Side-chain edits in a minibinder against the toxin RelE

The target was the bacterial addiction module toxin RelE: MDEWKFNITDRGKADLKSLDAEVWQRVLEKLHWFTENFGKLAPIPLGGEWRGFFKLRVGDWRIVYEINHPERIITVHAIDKRDKVYKKRR

The starting design was an 87-residue minibinder: NKEEEDAVFNLMLDIMMSLFRILVKERGVPYRDDSSSGSARLIARSFSADEVRRVAREEGRRQGVSDRTIARAVAAFFRKFGIRPNQ

Predicted starting complex, target first:
């Protein structure tokens, strides 16, 4: 069984709560598809302050996530527009 | 309180994920990345209100949350996605 699951950090939840219903639905639909197909995809890595994290595109929005391979968990850290999402400080 | 609000939100997420699983695995509805207005209303047009209530009860009981939390999650879910009682 190669089922992947996701969870969401407090920041990711706050970001998601701020989205219109249309965007909320699109983000979750993409996440569902992504976890179902994760083994067939090449993660897109981020650099700089986000080194070790990855991005997933949903229209003008970006999902910043982390991968736990042993547990098969994708952790969503942030959801925002491409110009804003990478401003997280460490 | 915050713990109950978190449980309501988490249940809304799990409801959505279960509904997408049903669409893909049971109804053969493929994911499409072109998000015309049809895609934005996918859940609302694909499920009756009773189907959403059933999924919510199953997920909520699996998680051990109260009937009150389940009812709140359903109400919030219907409100957010425009789902009508006679749908």
């Amino acid at each position: 069984m190669d089922e992947w699951k996701f969870n969401i950090t407090d920041r990711g939840k706050a970001d998601l709560k701020s989205l219109d219903a249309e965007v909320w639905q699109r983000v979750l639909e993409k996440l569902h598809w992504f976890t179902e197909n994760f083994g067939k995809l090449a993660p897109i890595p981020l650099g700089g302050e986000w080194r070790g994290f990855f991005k997933l595109r949903v229209g003008d929005w970006r999902i910043v996530y982390e991968i736990n391979h042993p547990e098969r968990i994708i952790t969503v850290h942030a959801i925002d527009k491409r110009d804003k999402v990478y401003k997280k400080r460490r | 309180n915050k713990e109950e609000e978190d449980a309501v939100f988490n249940l809304m997420l799990d409801i959505m994920m279960s509904l997408f699983r049903i669409l893909v695995k049971e109804r053969g509805v493929p994911y499409r990345d072109d998000s015309s207005s049809g895609s934005a209303r996918l859940i609302a047009r694909s499920f009756s209100a009773d189907e959403v209530r059933r999924v919510a009860r199953e997920e909520g009981r699996r998680q051990g949350v109260s009937d009150r939390t389940i009812a709140r999650a359903v109400a919030a879910f219907f409100r957010k996605f425009g789902i009508r009682p006679n749908q």

The site on RelE was mostly helical, with hydrophobic Leu16, Trp24 and Leu28 among polar residues such as Lys13, Gln25, Glu29 and His32. The binder met it with its first helix, supported by a loop and by its second and fourth helices. Each step edited the running best and was compared with it. All structures and binding effects here, however plausible, were computed rather than measured.

The first step combined F9N and K80Y, and our calculations indicated that the pair strongly disfavored complex formation. Binder Phe9 had rested against the target's Lys13, Leu16, Lys17 and Trp24, while binder Lys80 hydrogen-bonded to the backbone of target Leu19. The variant could not be placed reliably, and either edit might have been responsible.

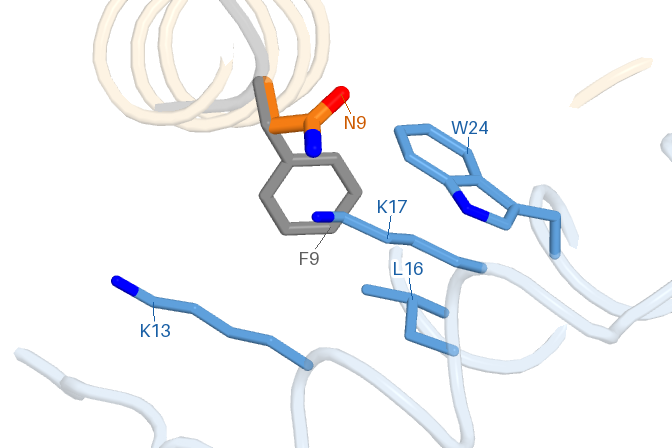
F9N overlaid on the earlier pose, with the old side chain gray, the new one orange, and target Lys13, Leu16, Lys17 and Trp24 blue. Throughout, dashed lines are the polar contacts of just the one model drawn; the text follows the consensus of the predictions, so the two can differ.

The predicted effect of F20Q on binding was unfavorable. In the first helix, the binder's phenylalanine had touched target Leu28, Glu29 and His32. Glutamine kept the latter two but lost Leu28, suggesting that a polar amide was a poor substitute beside a leucine.

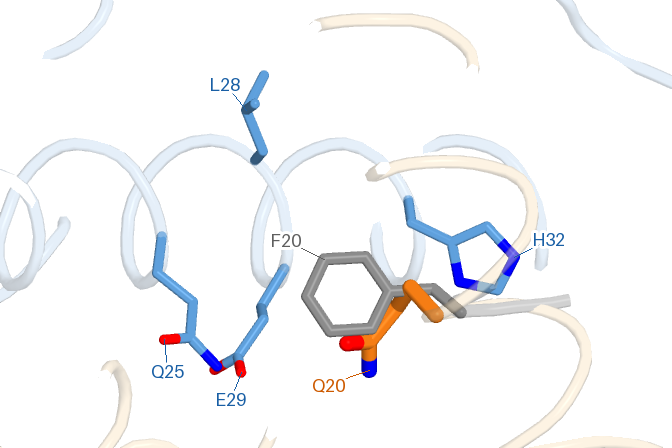
F20Q beside target Gln25, Leu28, Glu29 and His32.

After M12W with F20L, modelled affinity was greatly reduced. Binder Met12 had only grazed target Trp24, so tryptophan may have crowded that spot, while leucine removed the ring facing target His32. No dependable pose emerged to distinguish these explanations.

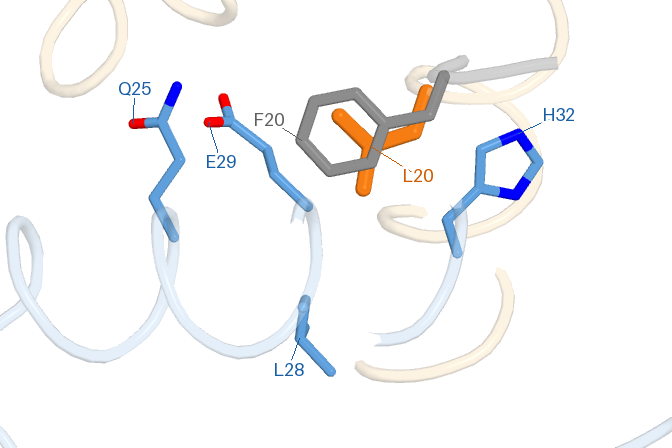
F20L with target Gln25, Leu28, Glu29 and His32.

Y31F with R41Q probably left the binder holding less tightly, according to the calculations. The binder's loop ring still met target Glu29, Lys30 and Trp33 without its hydroxyl, and position 41 still brushed target Gln25. Binder Val24 lost contact with target His32, but the cause of the decline was unclear.

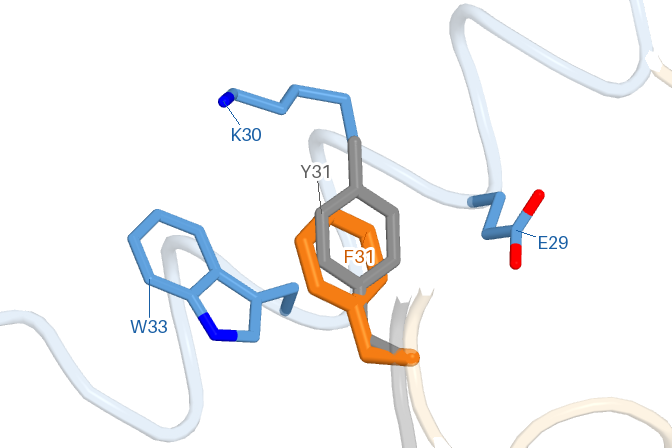
Y31F against target Glu29, Lys30 and Trp33.

L13Y was flagged for a large predicted affinity loss. Binder Leu13 had nestled against target Trp24 and Leu28. The variant had no trustworthy pose, but a long ring with a polar tip plausibly fitted badly in this hydrophobic space.

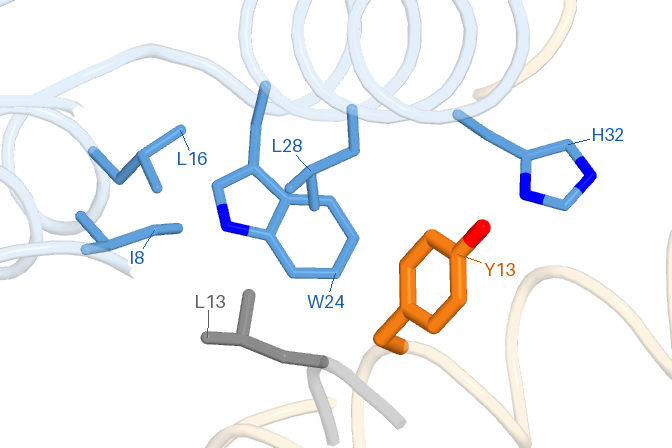
L13Y among target Ile8, Leu16, Trp24, Leu28 and His32.

Predicted affinity for the S39Y variant went sharply down. This serine in the binder's second helix had lain just within reach of target Gln25 and Glu29. Tyrosine may have needed more room than was available, though no reliable complex showed this.

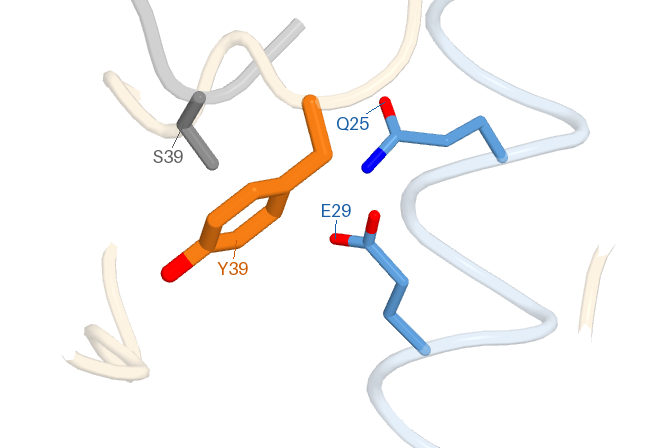
S39Y near target Gln25 and Glu29.

Our calculations indicated that L13I favored complex formation, and it entered the running best. Isoleucine kept the contacts with target Trp24 and Leu28 and added Leu16, although binder Ile43 lost touch with target Gln25. Taken with the tyrosine result, this suggested that reshaping the hydrophobic side chain suited the spot better than enlarging it.

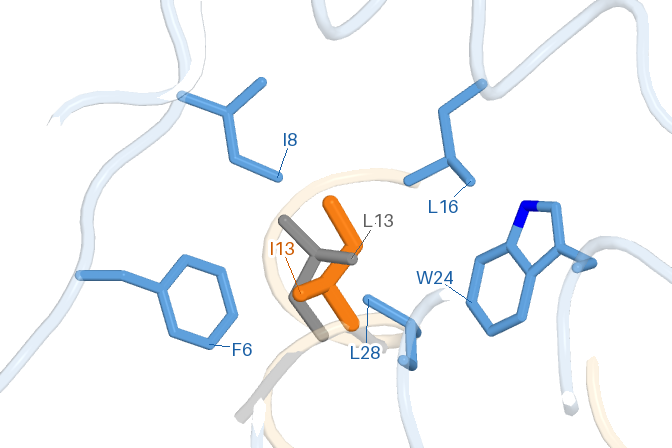
L13I among target Phe6, Ile8, Leu16, Trp24 and Leu28.

The computed effect of T69I on binding was essentially null, and it was not kept. Neither side chain at this position in the binder's fourth helix made lasting contact with RelE.

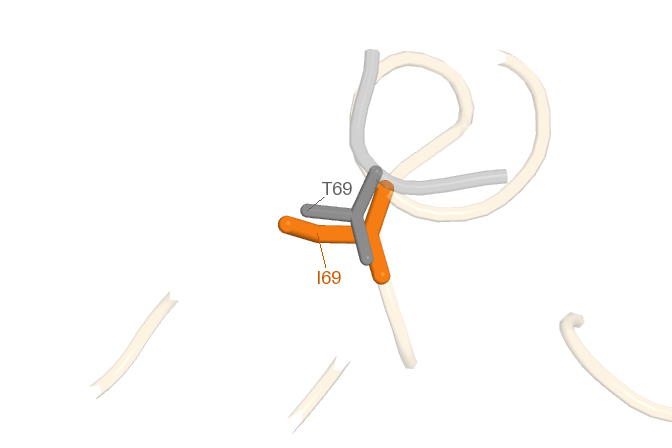
T69I, with no target residue near enough to draw.

After M16R with L42M, expected affinity was far lower. Binder Met16 had lain across target Trp24, Gln25 and Leu28, whereas binder Leu42 had hardly reached RelE. A bulky charge beside hydrophobic residues was a plausible problem, but the edits came together and the pose was uncertain.

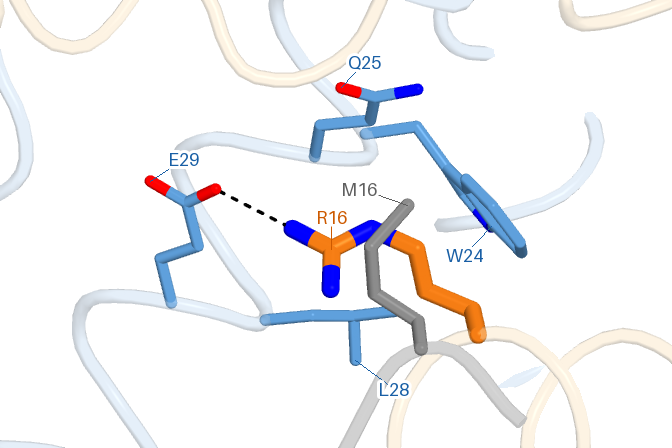
M16R beside target Trp24, Gln25, Leu28 and Glu29.

K25R was predicted to leave binding about as tight, and was set aside. Arginine preserved the first helix's salt bridge to target Glu36 and added one to target Glu3. Such pairs often yield little, because both charges must give up contact with water.

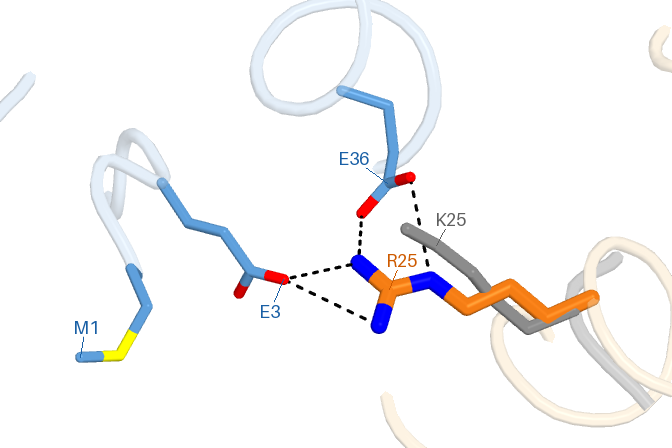
K25R with target Met1, Glu3 and Glu36.

M16S was flagged for a predicted affinity gain and joined L13I in the running best. Where methionine had offered packing, serine hydrogen-bonded to target Trp24 and Gln25, with a backbone hydrogen bond to Gln25 as well. Binder Lys2 and Asp6 also gained salt bridges to target Asp10 and Lys13, respectively, though some other contacts lapsed. A small hydroxyl group seemed to suit the polar atoms of this patch.

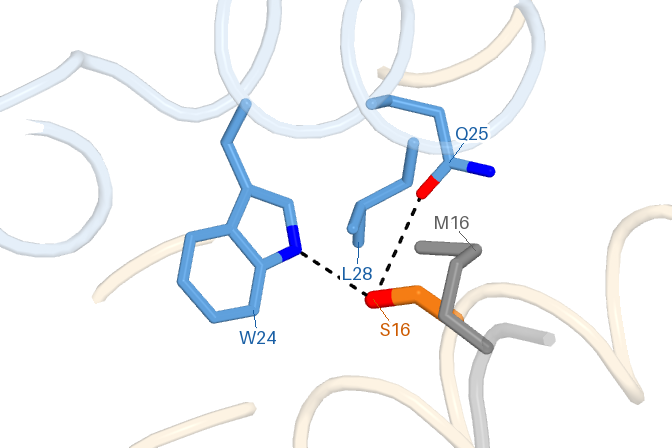
M16S against target Trp24, Gln25 and Leu28.

Predicted affinity for the variant with D34G and F81I stayed about the same, so neither was carried forward. Glycine lost the binder loop's faint contact with target Arg26, and isoleucine only skimmed target Ala21, Trp24 and Gln25, which phenylalanine had covered. Regained contacts, including binder Ile13 with target Leu16, may have compensated.

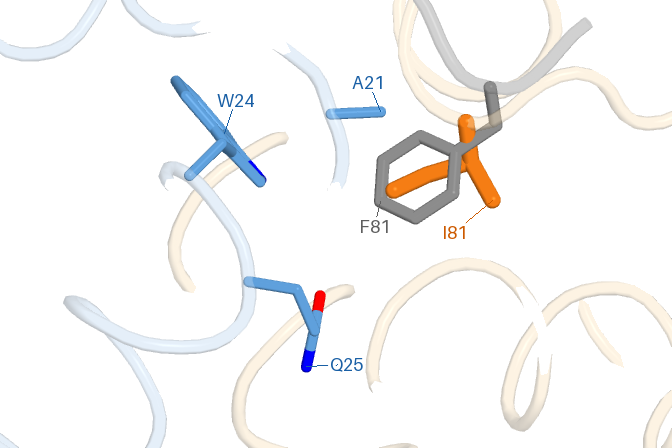
F81I near target Ala21, Trp24 and Gln25.

Our calculations indicated that S16E with A40S strongly disfavored complex formation. Binder Ser16 had bonded to target Trp24 and Gln25, and binder Ala40 had sat against target Ala21 and Glu22. No convincing pose remained. Like arginine, glutamate may have been too large and charged for position 16, but its share was not isolated.

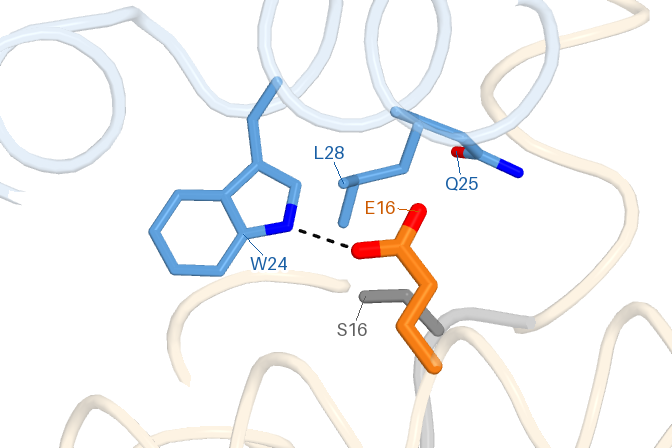
S16E beside target Trp24, Gln25 and Leu28.

The modelled effect of K80E on binding was strongly unfavorable. From the binder's fourth helix, lysine had hydrogen-bonded to the backbone of target Lys17 and Leu19 and leaned on target Ala21 and Trp24. Glutamate retained only a glancing touch on Ala21. A carboxylate cannot donate hydrogen bonds to backbone carbonyls, which likely explained much of the loss.

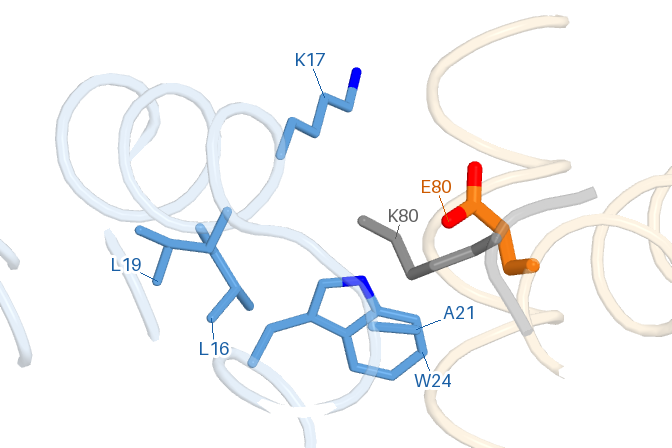
K80E with target Leu16, Lys17, Leu19, Ala21 and Trp24.

After S35A, computed affinity was essentially unchanged, and serine stayed. This binder loop position hydrogen-bonded to target Arg26 through the backbone, which alanine did too.

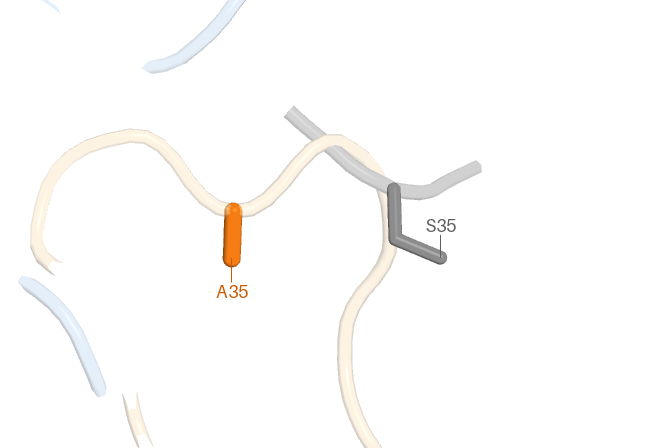
S35A, with the old binder overlaid on the new pose and no target residue near enough to draw.

D6Q probably loosened binding, by the calculations. Binder Asp6 had formed a salt bridge with target Lys13 while sitting near the like charge of target Asp10. Glutamine removed that repulsion but offered Lys13 only a hydrogen bond, apparently a poor trade in this design.

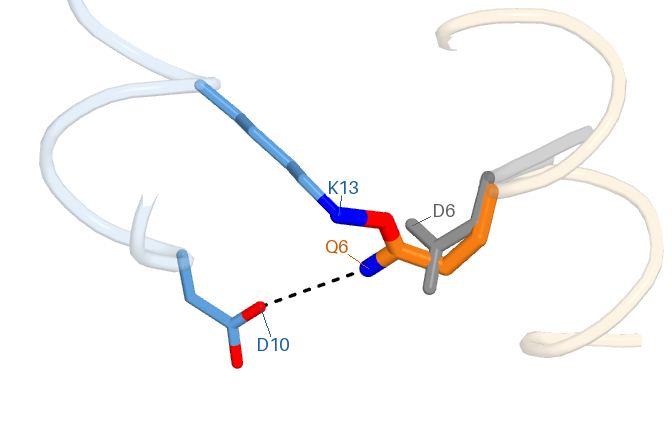
D6Q near target Asp10 and Lys13.

A40S, this time alone, was flagged for a predicted affinity loss. Serine gave up alanine's packing against target Ala21 and Glu22, and binder Ser16 lost its backbone hydrogen bond to target Gln25. Even an added hydroxyl may have disturbed a close fit.

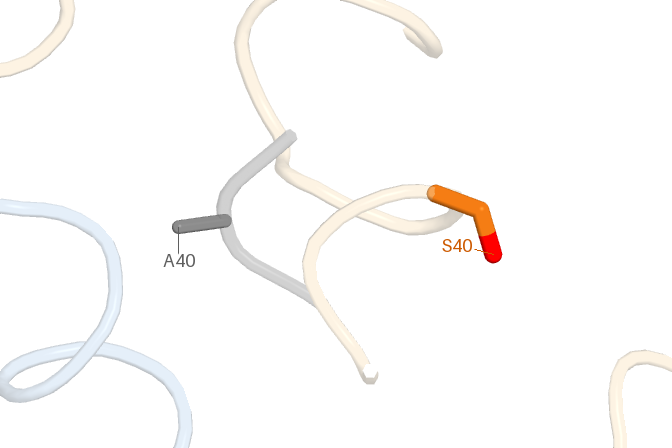
A40S, with the old binder overlaid on the new pose and no target residue close enough to show.

Predicted affinity for the variant with F9L and M17I went up, and both entered the running best. Binder Leu9 kept target Lys13, Lys17 and Trp24 but released Ile8 and Leu16. Binder Ile17 kept target His32 and exchanged Leu28 and Glu29 for Phe6. Meanwhile, binder Asn10, Ile13 and Phe20 regained target Lys13, Leu16 and His32, respectively. The first helix may have seated better overall, but neither edit could be credited alone.

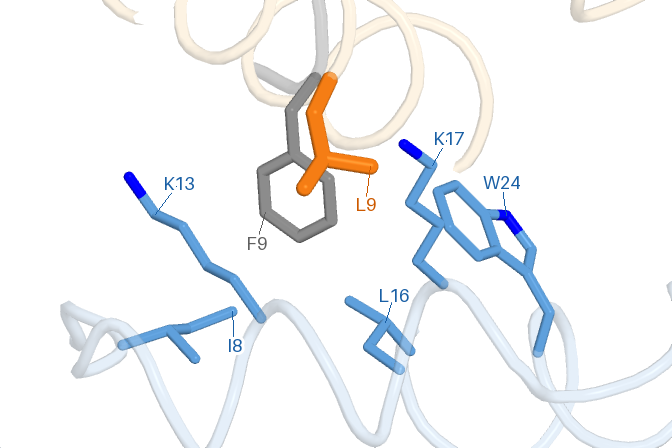
F9L among target Ile8, Lys13, Leu16, Lys17 and Trp24.

Our calculations indicated that N10K was roughly neutral toward complex formation, and it was not retained. Lysine lost asparagine's hydrogen bond to target Lys13, but binder Asp6 recovered its salt bridge to that residue, perhaps balancing the loss.

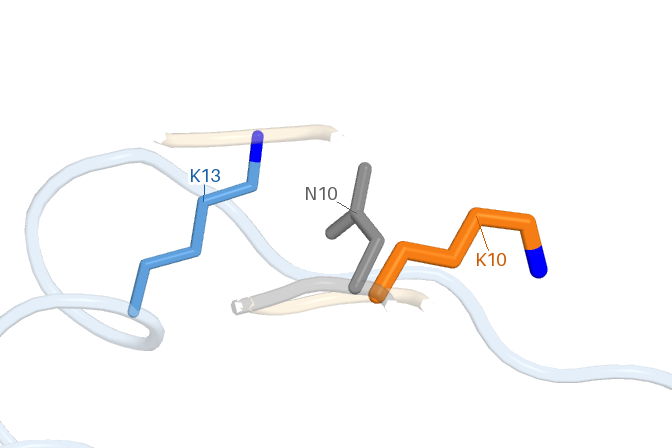
N10K near target Lys13.

The overall best design carried F9L, L13I, M16S and M17I, and was predicted to bind far better than the start, with a confidently modelled interface: NKEEEDAVLNLMIDISISLFRILVKERGVPYRDDSSSGSARLIARSFSADEVRRVAREEGRRQGVSDRTIARAVAAFFRKFGIRPNQ

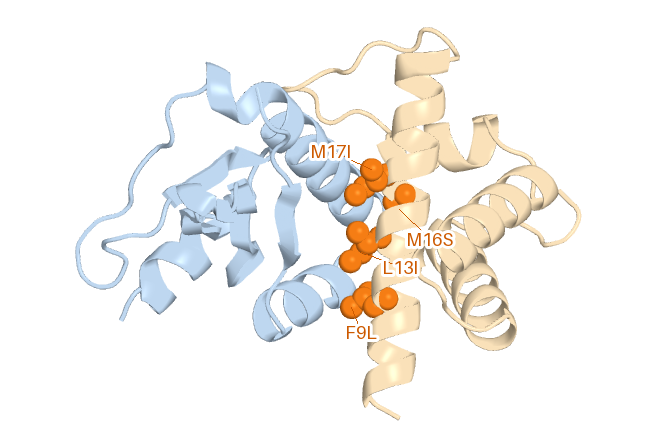
The whole final complex, with the target pale blue, the binder pale orange and side chains that differ from the start as orange spheres.

The predictions favored a binder whose first helix laid medium-sized hydrophobic side chains at positions 9, 13 and 17 along the target surface around Trp24, Leu28 and His32. Beside them, they favored a small hydrogen-bonding serine at binder position 16, facing target Trp24 and Gln25, and phenylalanine over glutamine at position 20. Elsewhere in the binder, they preferred alanine at 40 and a lysine at 80 that could bond to the target backbone. Binder Lys25 and Asp33 supplied salt bridges, Tyr31 and Phe81 added packing, and Asp6 did better than glutamine.

The predictions argued against tyrosine at binder positions 13 and 39, a hydroxyl at 40 and a negative charge at 80. Less certainly, since the evidence came from paired edits, they also discouraged a polar residue at 9 and a long, charged one at 16.